Changing a nanobody against a cupin, step by step

The target is a cupin from the FCB group, with the sequence: MARVLRSDEIEAKVLSDLAKRRTLTGENLMITRYEVKAGASFETHSHPEEQMGYVIKGKIEFFVGDPEQLYVFEGGTFFHFESNEPHRSHVMEDSMVIDVFSPPRPEYVPEAAG

The starting nanobody, numbered sequentially rather than by an antibody scheme, is: QVQLQESGGGLVQAGGSLRLSCAASGSTSGILYNGWYRQAPGKQRELLASISNGGRTVYADSVKDRFTISRDNAKNTVYLQINSLKPEDTAVYYCNSEKRISPRLLEAYWGQGTQVTVSS

Folding the sequences together gives this model.
């Protein structure tokens, strides 16, 4: 059975005035769309879930690995973080980013649609 | 609030060196990262170097052999040593601080900038 939802049918999880996300989860996959404003930053974290993503628009500095390597992600960028790859980010311009996780992140399941 | 003041910029001949300073005041507890950026006229602001509260550093590839970031915690001051300067290093140099505002979420504070001009 398919589920088809528009963004406005998914309640946003608001993290701050600078960041919110919307999540849809299935059995083996989770997709999250972040909306983040310039000036937001995210502290280094890691997670066992493998992550892929796509930057729809904006500009984000990502610091990945240990030792950290700098990447600048702009609109049109695909990215992939292996399981437990540490990463942090600085949002330089208002951005919209798709993240996909496998398996679904347990922390995001309560906020997911469905 | 965190207030940042850069100093140490100026006019220097190619091949020269400068040491930039970024003094922090106000509510400085909870700062996890400090950075130095630059912006040349008509260009986007670019990261040059970042330093964590534990002392780990990251450099942009374009400057990693010439620039060194360091911190003096007793003075609440972050430094950028910029060596072997080239005319293309001419820019306004900005420092920032990233302060935790909630679990895993930080907010950036910026200084007003200091001009570095490298003559040939």
């Amino acid at each position: 059975m398919a589920r088809v939802l528009r963004s406005d049918e998914i309640e946003a999880k608001v993290l701050s005035d600078l960041a919110k996300r919307r999540t849809l989860t299935g059995e083996n996959l989770m997709i999250t769309r972040y909306e983040v404003k310039a000036g937001a930053s995210f502290e280094t974290h890691s997670h066992p879930e493998e992550q892929m993503g796509y930057v729809i628009k904006g500009k984000i500095e990502f610091f990945v690995g240990d030792p950290e390597q700098l990447y600048v992600f702009e609109g049109g960028t695909f990215f992939h973080f292996e399981s437990n790859e540490p990463h942090r980010s600085h949002v330089m311009e208002d951005s919209m980013v798709i993240d996909v996780f496998s398996p679904p992140r347990p922390e995001y399941v309560p906020e997911a649609a469905g | 609030q965190v207030q940042l003041q850069e100093s140490g910029g100026g006019l220097v001949q190619a091949g020269g060196s400068l040491r930039l300073s970024c003094a922090a005041s106000g509510s400085t507890s909870g700062i996890l990262y400090n950075g130095w950026y630059r912006q040349a006229p008509g260009k986007q602001r670019e990261l040059l170097a970042s330093i964590s509260n534990g002392g780990r550093t990251v450099y942009a590839d374009s400057v990693k052999d010439r620039f060194t970031i360091s911190r003096d915690n007793a003075k609440n001051t972050v430094y950028l040593q910029i060596n072997s300067l080239k005319p293309e290093d001419t820019a306004v140099y900005y420092c920032n601080s990233e302060k935790r505002i909630s679990p895993r979420l930080l907010e950036a504070y910026w200084g007003q900038g200091t001009q570095v001009t490298v003559s040939s």

All structures and all gains or losses of binding here are computed predictions, with no measurement behind them.

Problem 1. In the binder's CDR3, Glu98 hydrogen-bonds to target Ser41 and rests against His90. Binder Arg104 pairs backbones with target Glu43, bonds to His45 and lies near the target's positive Arg105. Characterise the binding outcome of E98F with R104Q.

Solution. Predicted binding is greatly impaired, so the starting design remains the current lead. No reliable complex emerges. Phenylalanine cannot make the glutamate's hydrogen bond, which may matter, but either change could be responsible.

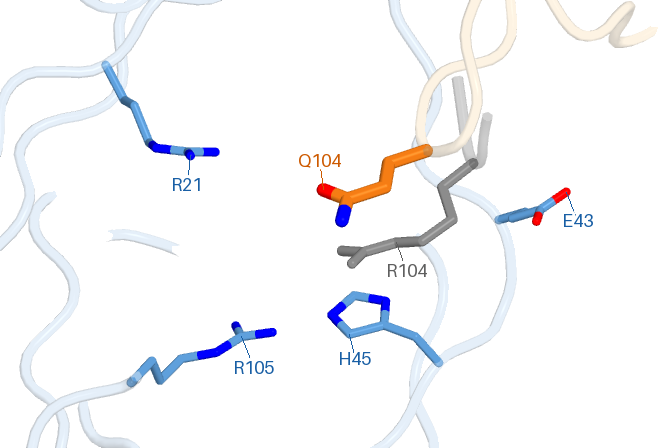
R104Q near target Glu43, His45 and Arg105, with the old side chain gray, the new one orange and target residues blue. These views use one predicted model apiece and draw its polar contacts as dashes; some don't hold up in repeat predictions, and the text doesn't count them.

Problem 2. The binder's CDR1 Tyr33 hydrogen-bonds to target Thr44 and leans on Arg88. Its CDR3 Leu106 pairs backbones with target Ser41 and touches Glu43. True or false: Y33N with L106I would cost the binder some binding.

Solution. True, the predicted loss is large, and both changes are dropped. The binder finds no convincing placement. Asparagine may be too short to replace the ring, and isoleucine's branch beside the backbone may fit poorly.

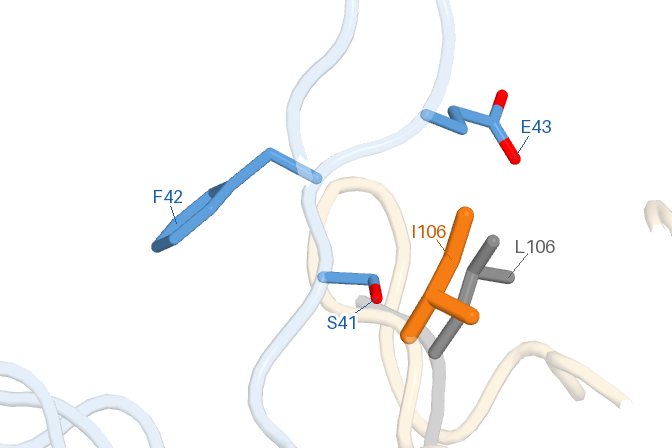
L106I beside target Ser41, Phe42 and Glu43.

Problem 3. This step combines L106I with A108L, in CDR3, where alanine shares a backbone hydrogen bond with target Gly39. Does the binder become less sticky?

Solution. Yes, far less sticky in the prediction, and the lead stands. The binding arrangement is uncertain. Both positions pair with the edge of a target strand, so reshaping them could disturb that pairing.

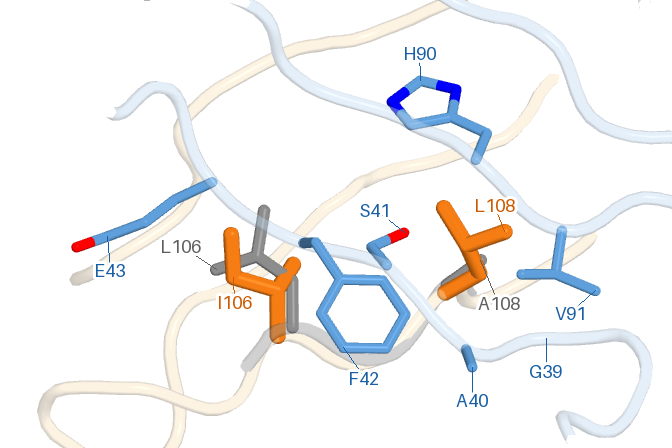
L106I and A108L along target Gly39 to Glu43, with His90.

Problem 4. The binder's CDR2 Val58 touches target Phe63 and Glu68, while its Arg104 meets target Glu43 and His45. Would you expect V58F with R104G to help it engage the target?

Solution. Yes, it is predicted to help, and the pair becomes the current lead. Binder Phe58 lies against target Phe63 and Leu70, although binder Leu47 and Ser50 lose contacts. Gly104 gives up target His45 but keeps the backbone bond. Aromatic packing or relief of repulsion from target Arg105 might explain the gain.

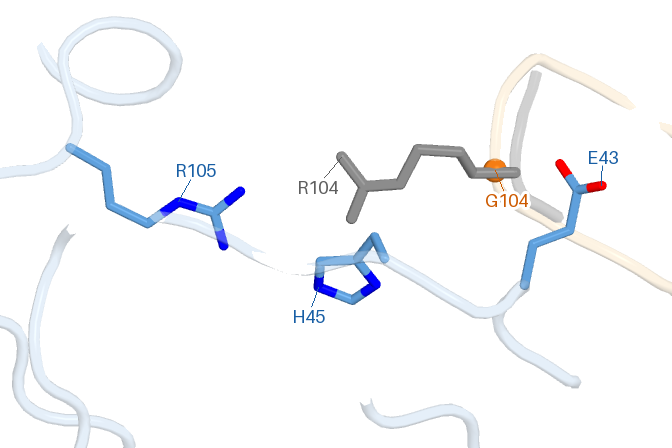
R104G with target Glu43, His45 and Arg105.

Problem 5. Binder Tyr33 rests on target Arg88, which CDR2 Ser50 only grazes, and binder Leu106 pairs with target Ser41. After Y33N, S50V and L106T, does the binder bind more or less avidly?

Solution. Much less avidly, the prediction suggests, so none is kept. There is no trustworthy structure to inspect, but replacing tyrosine and leucine with smaller polar residues plausibly removes useful packing.

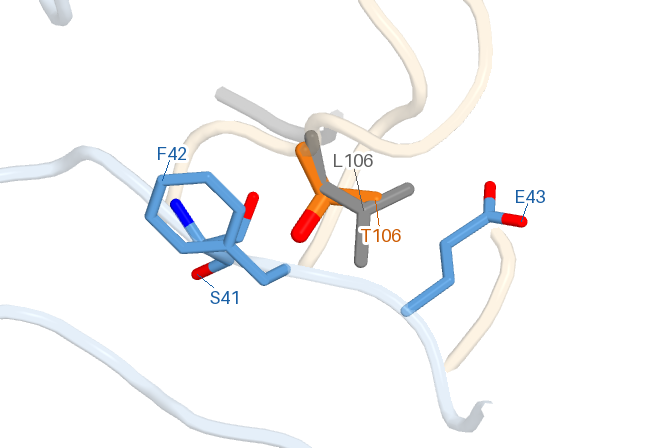
L106T next to target Ser41, Phe42 and Glu43.

Problem 6. The binder's CDR3 Glu107 lies against Leu18 in a target loop. Characterise the binding outcome of E107R.

Solution. Predicted binding is greatly improved, and E107R joins the lead. Arginine keeps the Leu18 contact and adds a salt bridge to target Asp17. This lone change earns the credit, probably because it puts a positive charge beside an acid while retaining a long stem for packing.

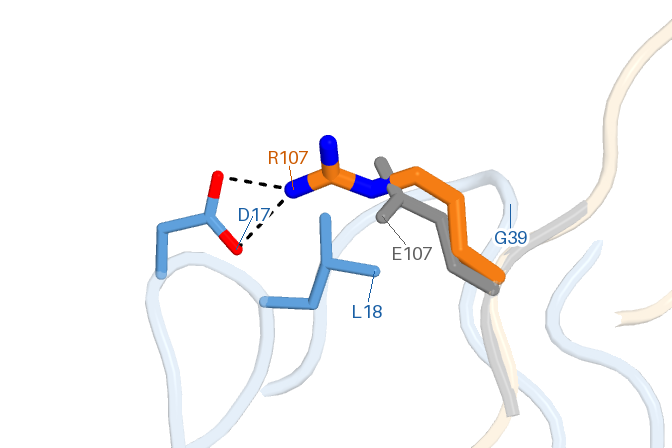
E107R with target Asp17, Leu18 and Gly39.

Problem 7. Binder Ser50 hydrogen-bonds to target Arg88, and Gly104 pairs with target Glu43. The binder's CDR3 Leu105 nestles among target Leu15, Ala19 and Phe42. True or false: S50W, G104V and L105V together would cost some binding.

Solution. True, much of the modelled binding is lost, and the lead stays. No dependable pose results. Valine might restrict the backbone at 104 or fall short of the hydrophobic patch at 105, and tryptophan's bulk could contribute.

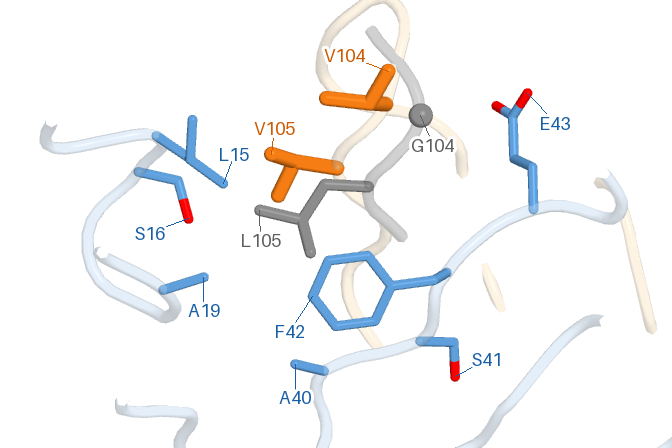
L105V and G104V, overlaid on the earlier design's pose, near target Leu15, Ala19, Phe42 and Glu43.

Problem 8. Binder Tyr33 contacts target Thr44 and Arg88, Phe58 covers target Phe63 and Leu70, and Leu106 lies along target Ser41 and Glu43. Would you expect Y33L, F58W and L106W to help engagement?

Solution. No, they are predicted to hinder it severely and are discarded. The complex is too uncertain to read. Leucine lacks tyrosine's hydroxyl, and the tryptophans may crowd sites that were already filled.

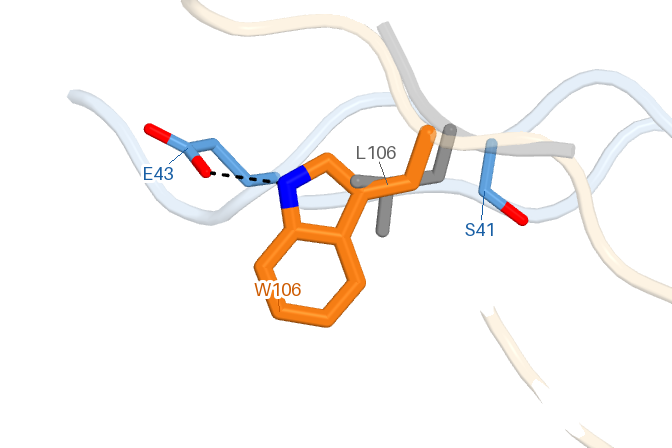
L106W beside target Ser41 and Glu43.

Problem 9. Binder Glu98 hydrogen-bonds to target Ser41 and His90, and Gly104 holds the backbone of target Glu43. After E98K and G104W, is binding more or less avid?

Solution. Far less avid, by prediction, leaving the lead unchanged. The binder cannot be placed with confidence. Lysine reverses the charge and cannot accept hydrogen bonds as glutamate does, a plausible cause, though the tryptophan may share the blame.

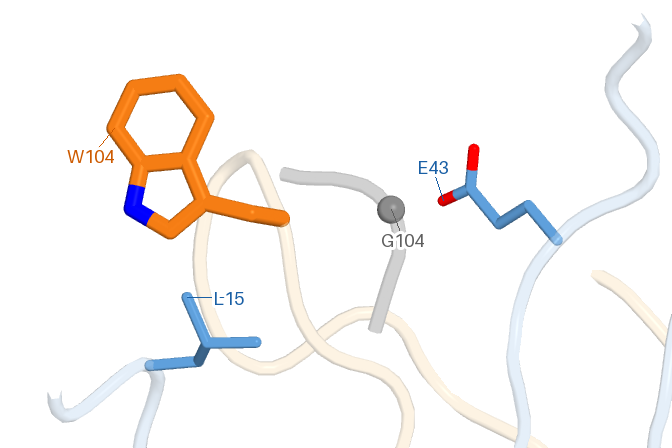
G104W, overlaid on the earlier design's pose, near target Leu15 and Glu43.

Problem 10. The binder's CDR1 Leu32 touches target Glu43, Ser50 bonds to target Arg88, and Arg107 bridges to target Asp17. After L32V, S50L and R107Y, does it bind more or less avidly?

Solution. Much less avidly in the model, with no settled pose, so all are rejected. Tyrosine cannot form the salt bridge, nor leucine the serine's hydrogen bond, and either loss could count.

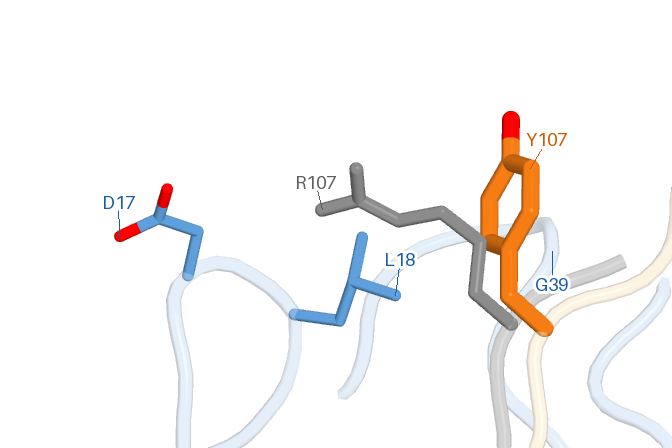
R107Y with target Asp17, Leu18 and Gly39.

Problem 11. Binder Tyr33 meets target Thr44 and Arg88, CDR2 Arg56 forms a salt bridge with target Asp66, and CDR3 Ser102 brushes target Leu15. Characterise the binding outcome of Y33L, R56S and S102P.

Solution. Computed binding is badly impaired, and the lead holds. New contacts cannot be assigned. Losing the tyrosine is again a suspect, as are removing the positive charge and stiffening the loop with proline.

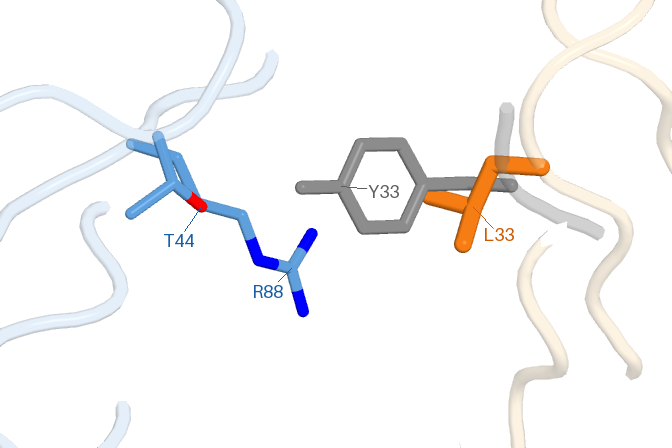
Y33L near target Thr44 and Arg88.

Problem 12. Binder Leu32 rests on target Glu43, and Arg56 pairs with target Asp66. True or false: L32Y with R56K would cost some binding.

Solution. True, predicted binding falls, and neither change is adopted. Lys56 keeps the salt bridge, while Tyr32 only skims Glu43. Looser packing or lysine's different geometry may be responsible.

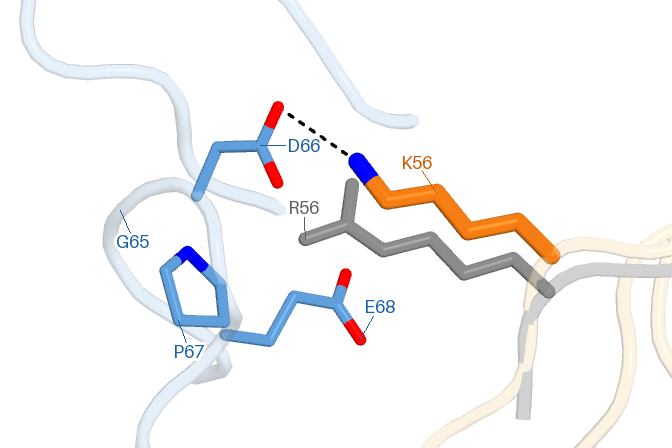
R56K beside target Gly65, Asp66, Pro67 and Glu68.

Problem 13. Binder Leu32 touches target Glu43, CDR2 Asn53 has no lasting target contact, and Ala108 pairs with target Gly39. With L32Y, N53S and A108D, does the binder become less sticky?

Solution. No, it is predicted to become stickier, and all three enter the lead. Tyr32 now lies against Glu43, and Ser53 remains uninvolved. Asp108 keeps its backbone bond and also touches and hydrogen-bonds to target His90. That added bond is an attractive explanation, although this step does not isolate it.

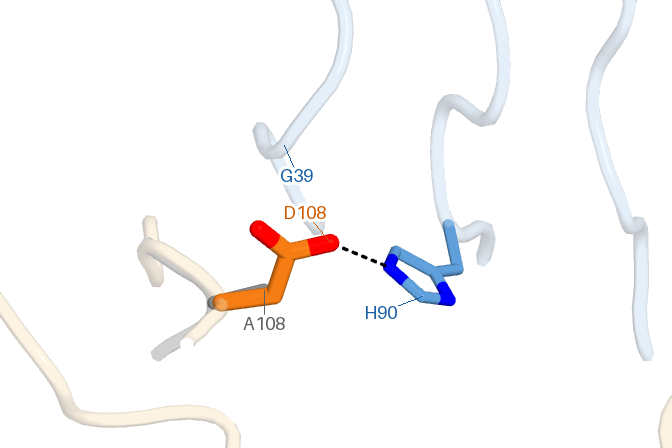
A108D with target Gly39 and His90.

Problem 14. Binder Ser50 now just reaches target Arg88, while Arg107 contacts target Asp17 and Leu18. Would you expect S50W with R107H to help engagement?

Solution. No, the model has them hindering it, so the lead is retained. Trp50 meets target Phe63 and Glu68, and salt bridges appear elsewhere, but His107 keeps only the Leu18 contact. Histidine is shorter and mostly neutral, and losing the Asp17 bridge probably outweighs the gains.

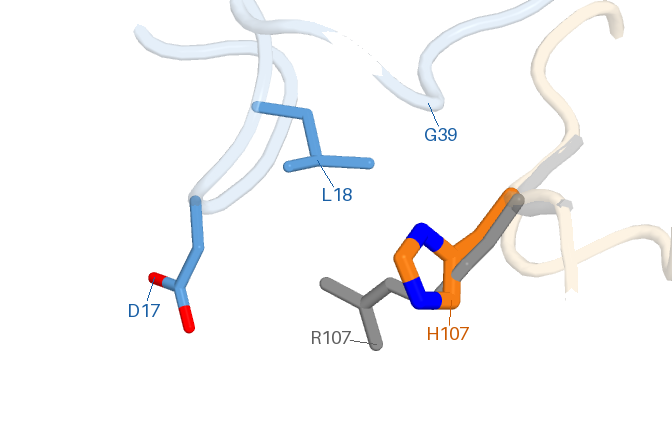
R107H near target Asp17, Leu18 and Gly39.

Problem 15. Binder Tyr32 leans on target Glu43, to which CDR3 Arg100 forms a salt bridge, and CDR3 Asn96 grazes target His90. After Y32N, N96K and R100N, is binding more or less avid?

Solution. Far less avid, as computed, and the changes are dropped. Asn32 hydrogen-bonds to Glu43, but Asn100 scarcely reaches it. Binder Glu98 loses its bond to target Ser41, and Asp108 switches from target His90 to Ser41. Lys96, which brushes both, may unsettle this polar network.

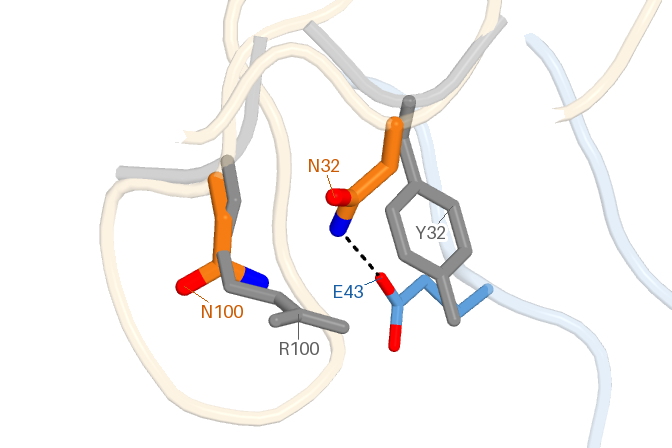
Y32N and R100N around target Glu43.

Problem 16. Binder Phe58 covers target Phe63, Glu68 and Leu70, while CDR3 Pro103 makes no persistent contact. Characterise the binding outcome of F58V with P103D.

Solution. Predicted binding is improved, giving a new lead. Val58 gives up Leu70, and Asp103 finds no steady partner. Binder Tyr33 gains contacts with target Glu43 and the Thr44 backbone, and Leu47 regains target Glu61, while Arg100 loses its salt bridge. The changed residues' own contacts do not explain the gain, but phenylalanine at 58 appears dispensable.

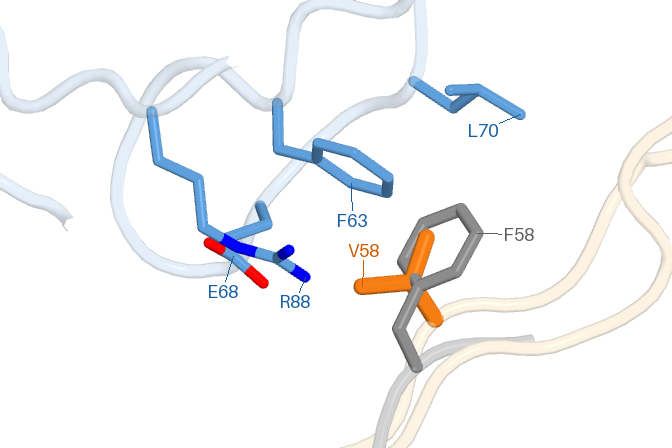
F58V among target Phe63, Glu68, Leu70 and Arg88.

Problem 17. Binder Leu105 sits against target Leu15 and Phe42, and Leu106 against target Ser41 and Glu43. True or false: L105F with L106Y would cost some binding.

Solution. True, modelled binding weakens, and the leucines stay. Both rings preserve the old contacts and Tyr106 adds target Phe42, but binder Tyr32 and Tyr33 lose their packing against Glu43. Tyr33 also loses its bond to the target's Thr44 backbone. The extra bulk may displace CDR1.

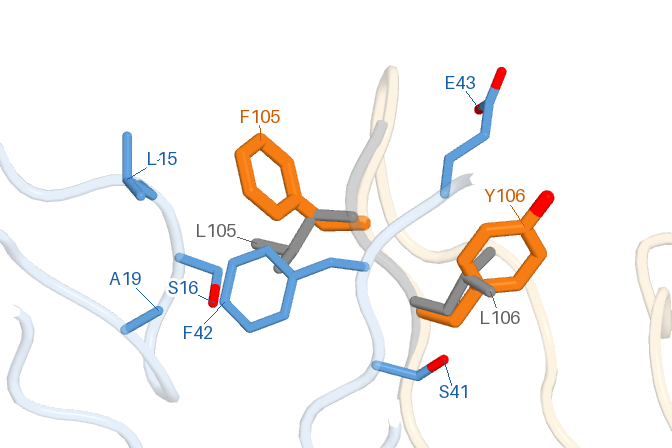
L106Y and L105F near target Leu15, Ser41, Phe42 and Glu43.

Problem 18. Binder Tyr32 and Gly104 contact target Glu43, and Asp108 bonds to target Gly39 and His90. With Y32I, G104R and D108S, does the binder become less sticky?

Solution. No, it is predicted to be about equally sticky, and the lead is unchanged. The new residues preserve those contacts, and Arg104 adds target His45. Binder Arg100 regains its salt bridge, while Tyr33 and Glu98 each lose a hydrogen bond. Gains and losses may cancel, and neither Gly104 nor a charge at 108 seems essential.

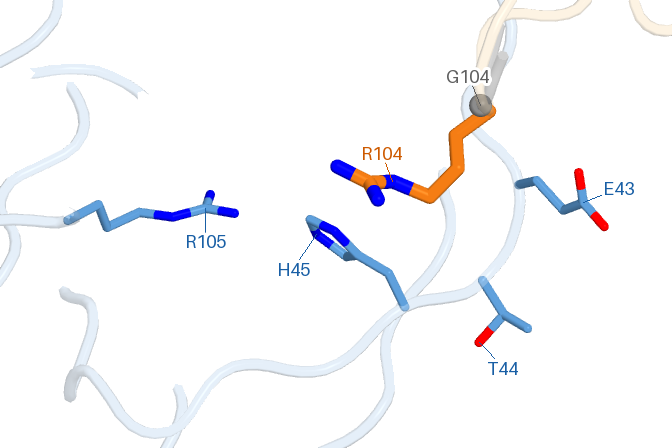
G104R with target Glu43, Thr44, His45 and Arg105.

The best design carries L32Y, N53S, P103D, R104G, E107R and A108D, and is predicted to bind far better than the start, in a confidently modelled complex: QVQLQESGGGLVQAGGSLRLSCAASGSTSGIYYNGWYRQAPGKQRELLASISSGGRTVYADSVKDRFTISRDNAKNTVYLQINSLKPEDTAVYYCNSEKRISDGLLRDYWGQGTQVTVSS

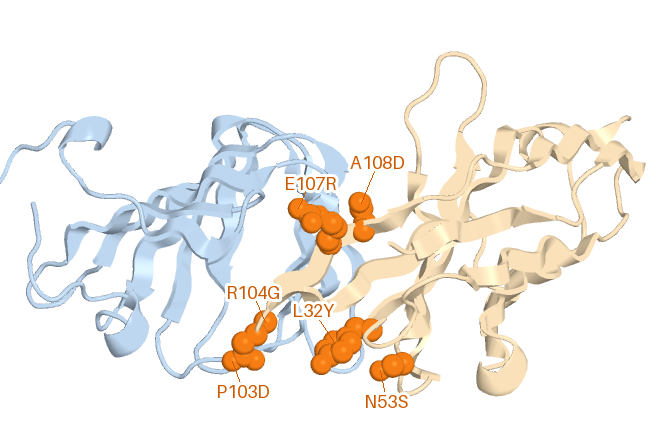
The whole final complex, with the target pale blue, the binder pale orange and side chains that differ from the start as orange spheres.

The predictions favor a CDR3 whose positions 104, 106 and 108 pair with the backbone of target Glu43, Ser41 and Gly39. Along it, they favor leucines at 105 and 106, a small hydrogen-bonding residue at 108 facing target His90 and, most clearly, arginine at 107 beside target Asp17. Position 104 accommodates glycine or arginine.

Elsewhere, the favored binders keep Glu98 for target Ser41 and His90, Tyr33 for target Thr44 and Arg88, a small serine at 50, and valine or phenylalanine at 58 over target Phe63. The binder's framework residues Tyr37, Gln44, Leu47 and Trp110 also contact the target but are untested.

The predictions discourage replacing binder Tyr33, Glu98 or Arg107, enlarging position 50, and putting beta-branched or aromatic residues at 105 or 106. Those warnings come from combined changes, so the blame on any single position remains an inference.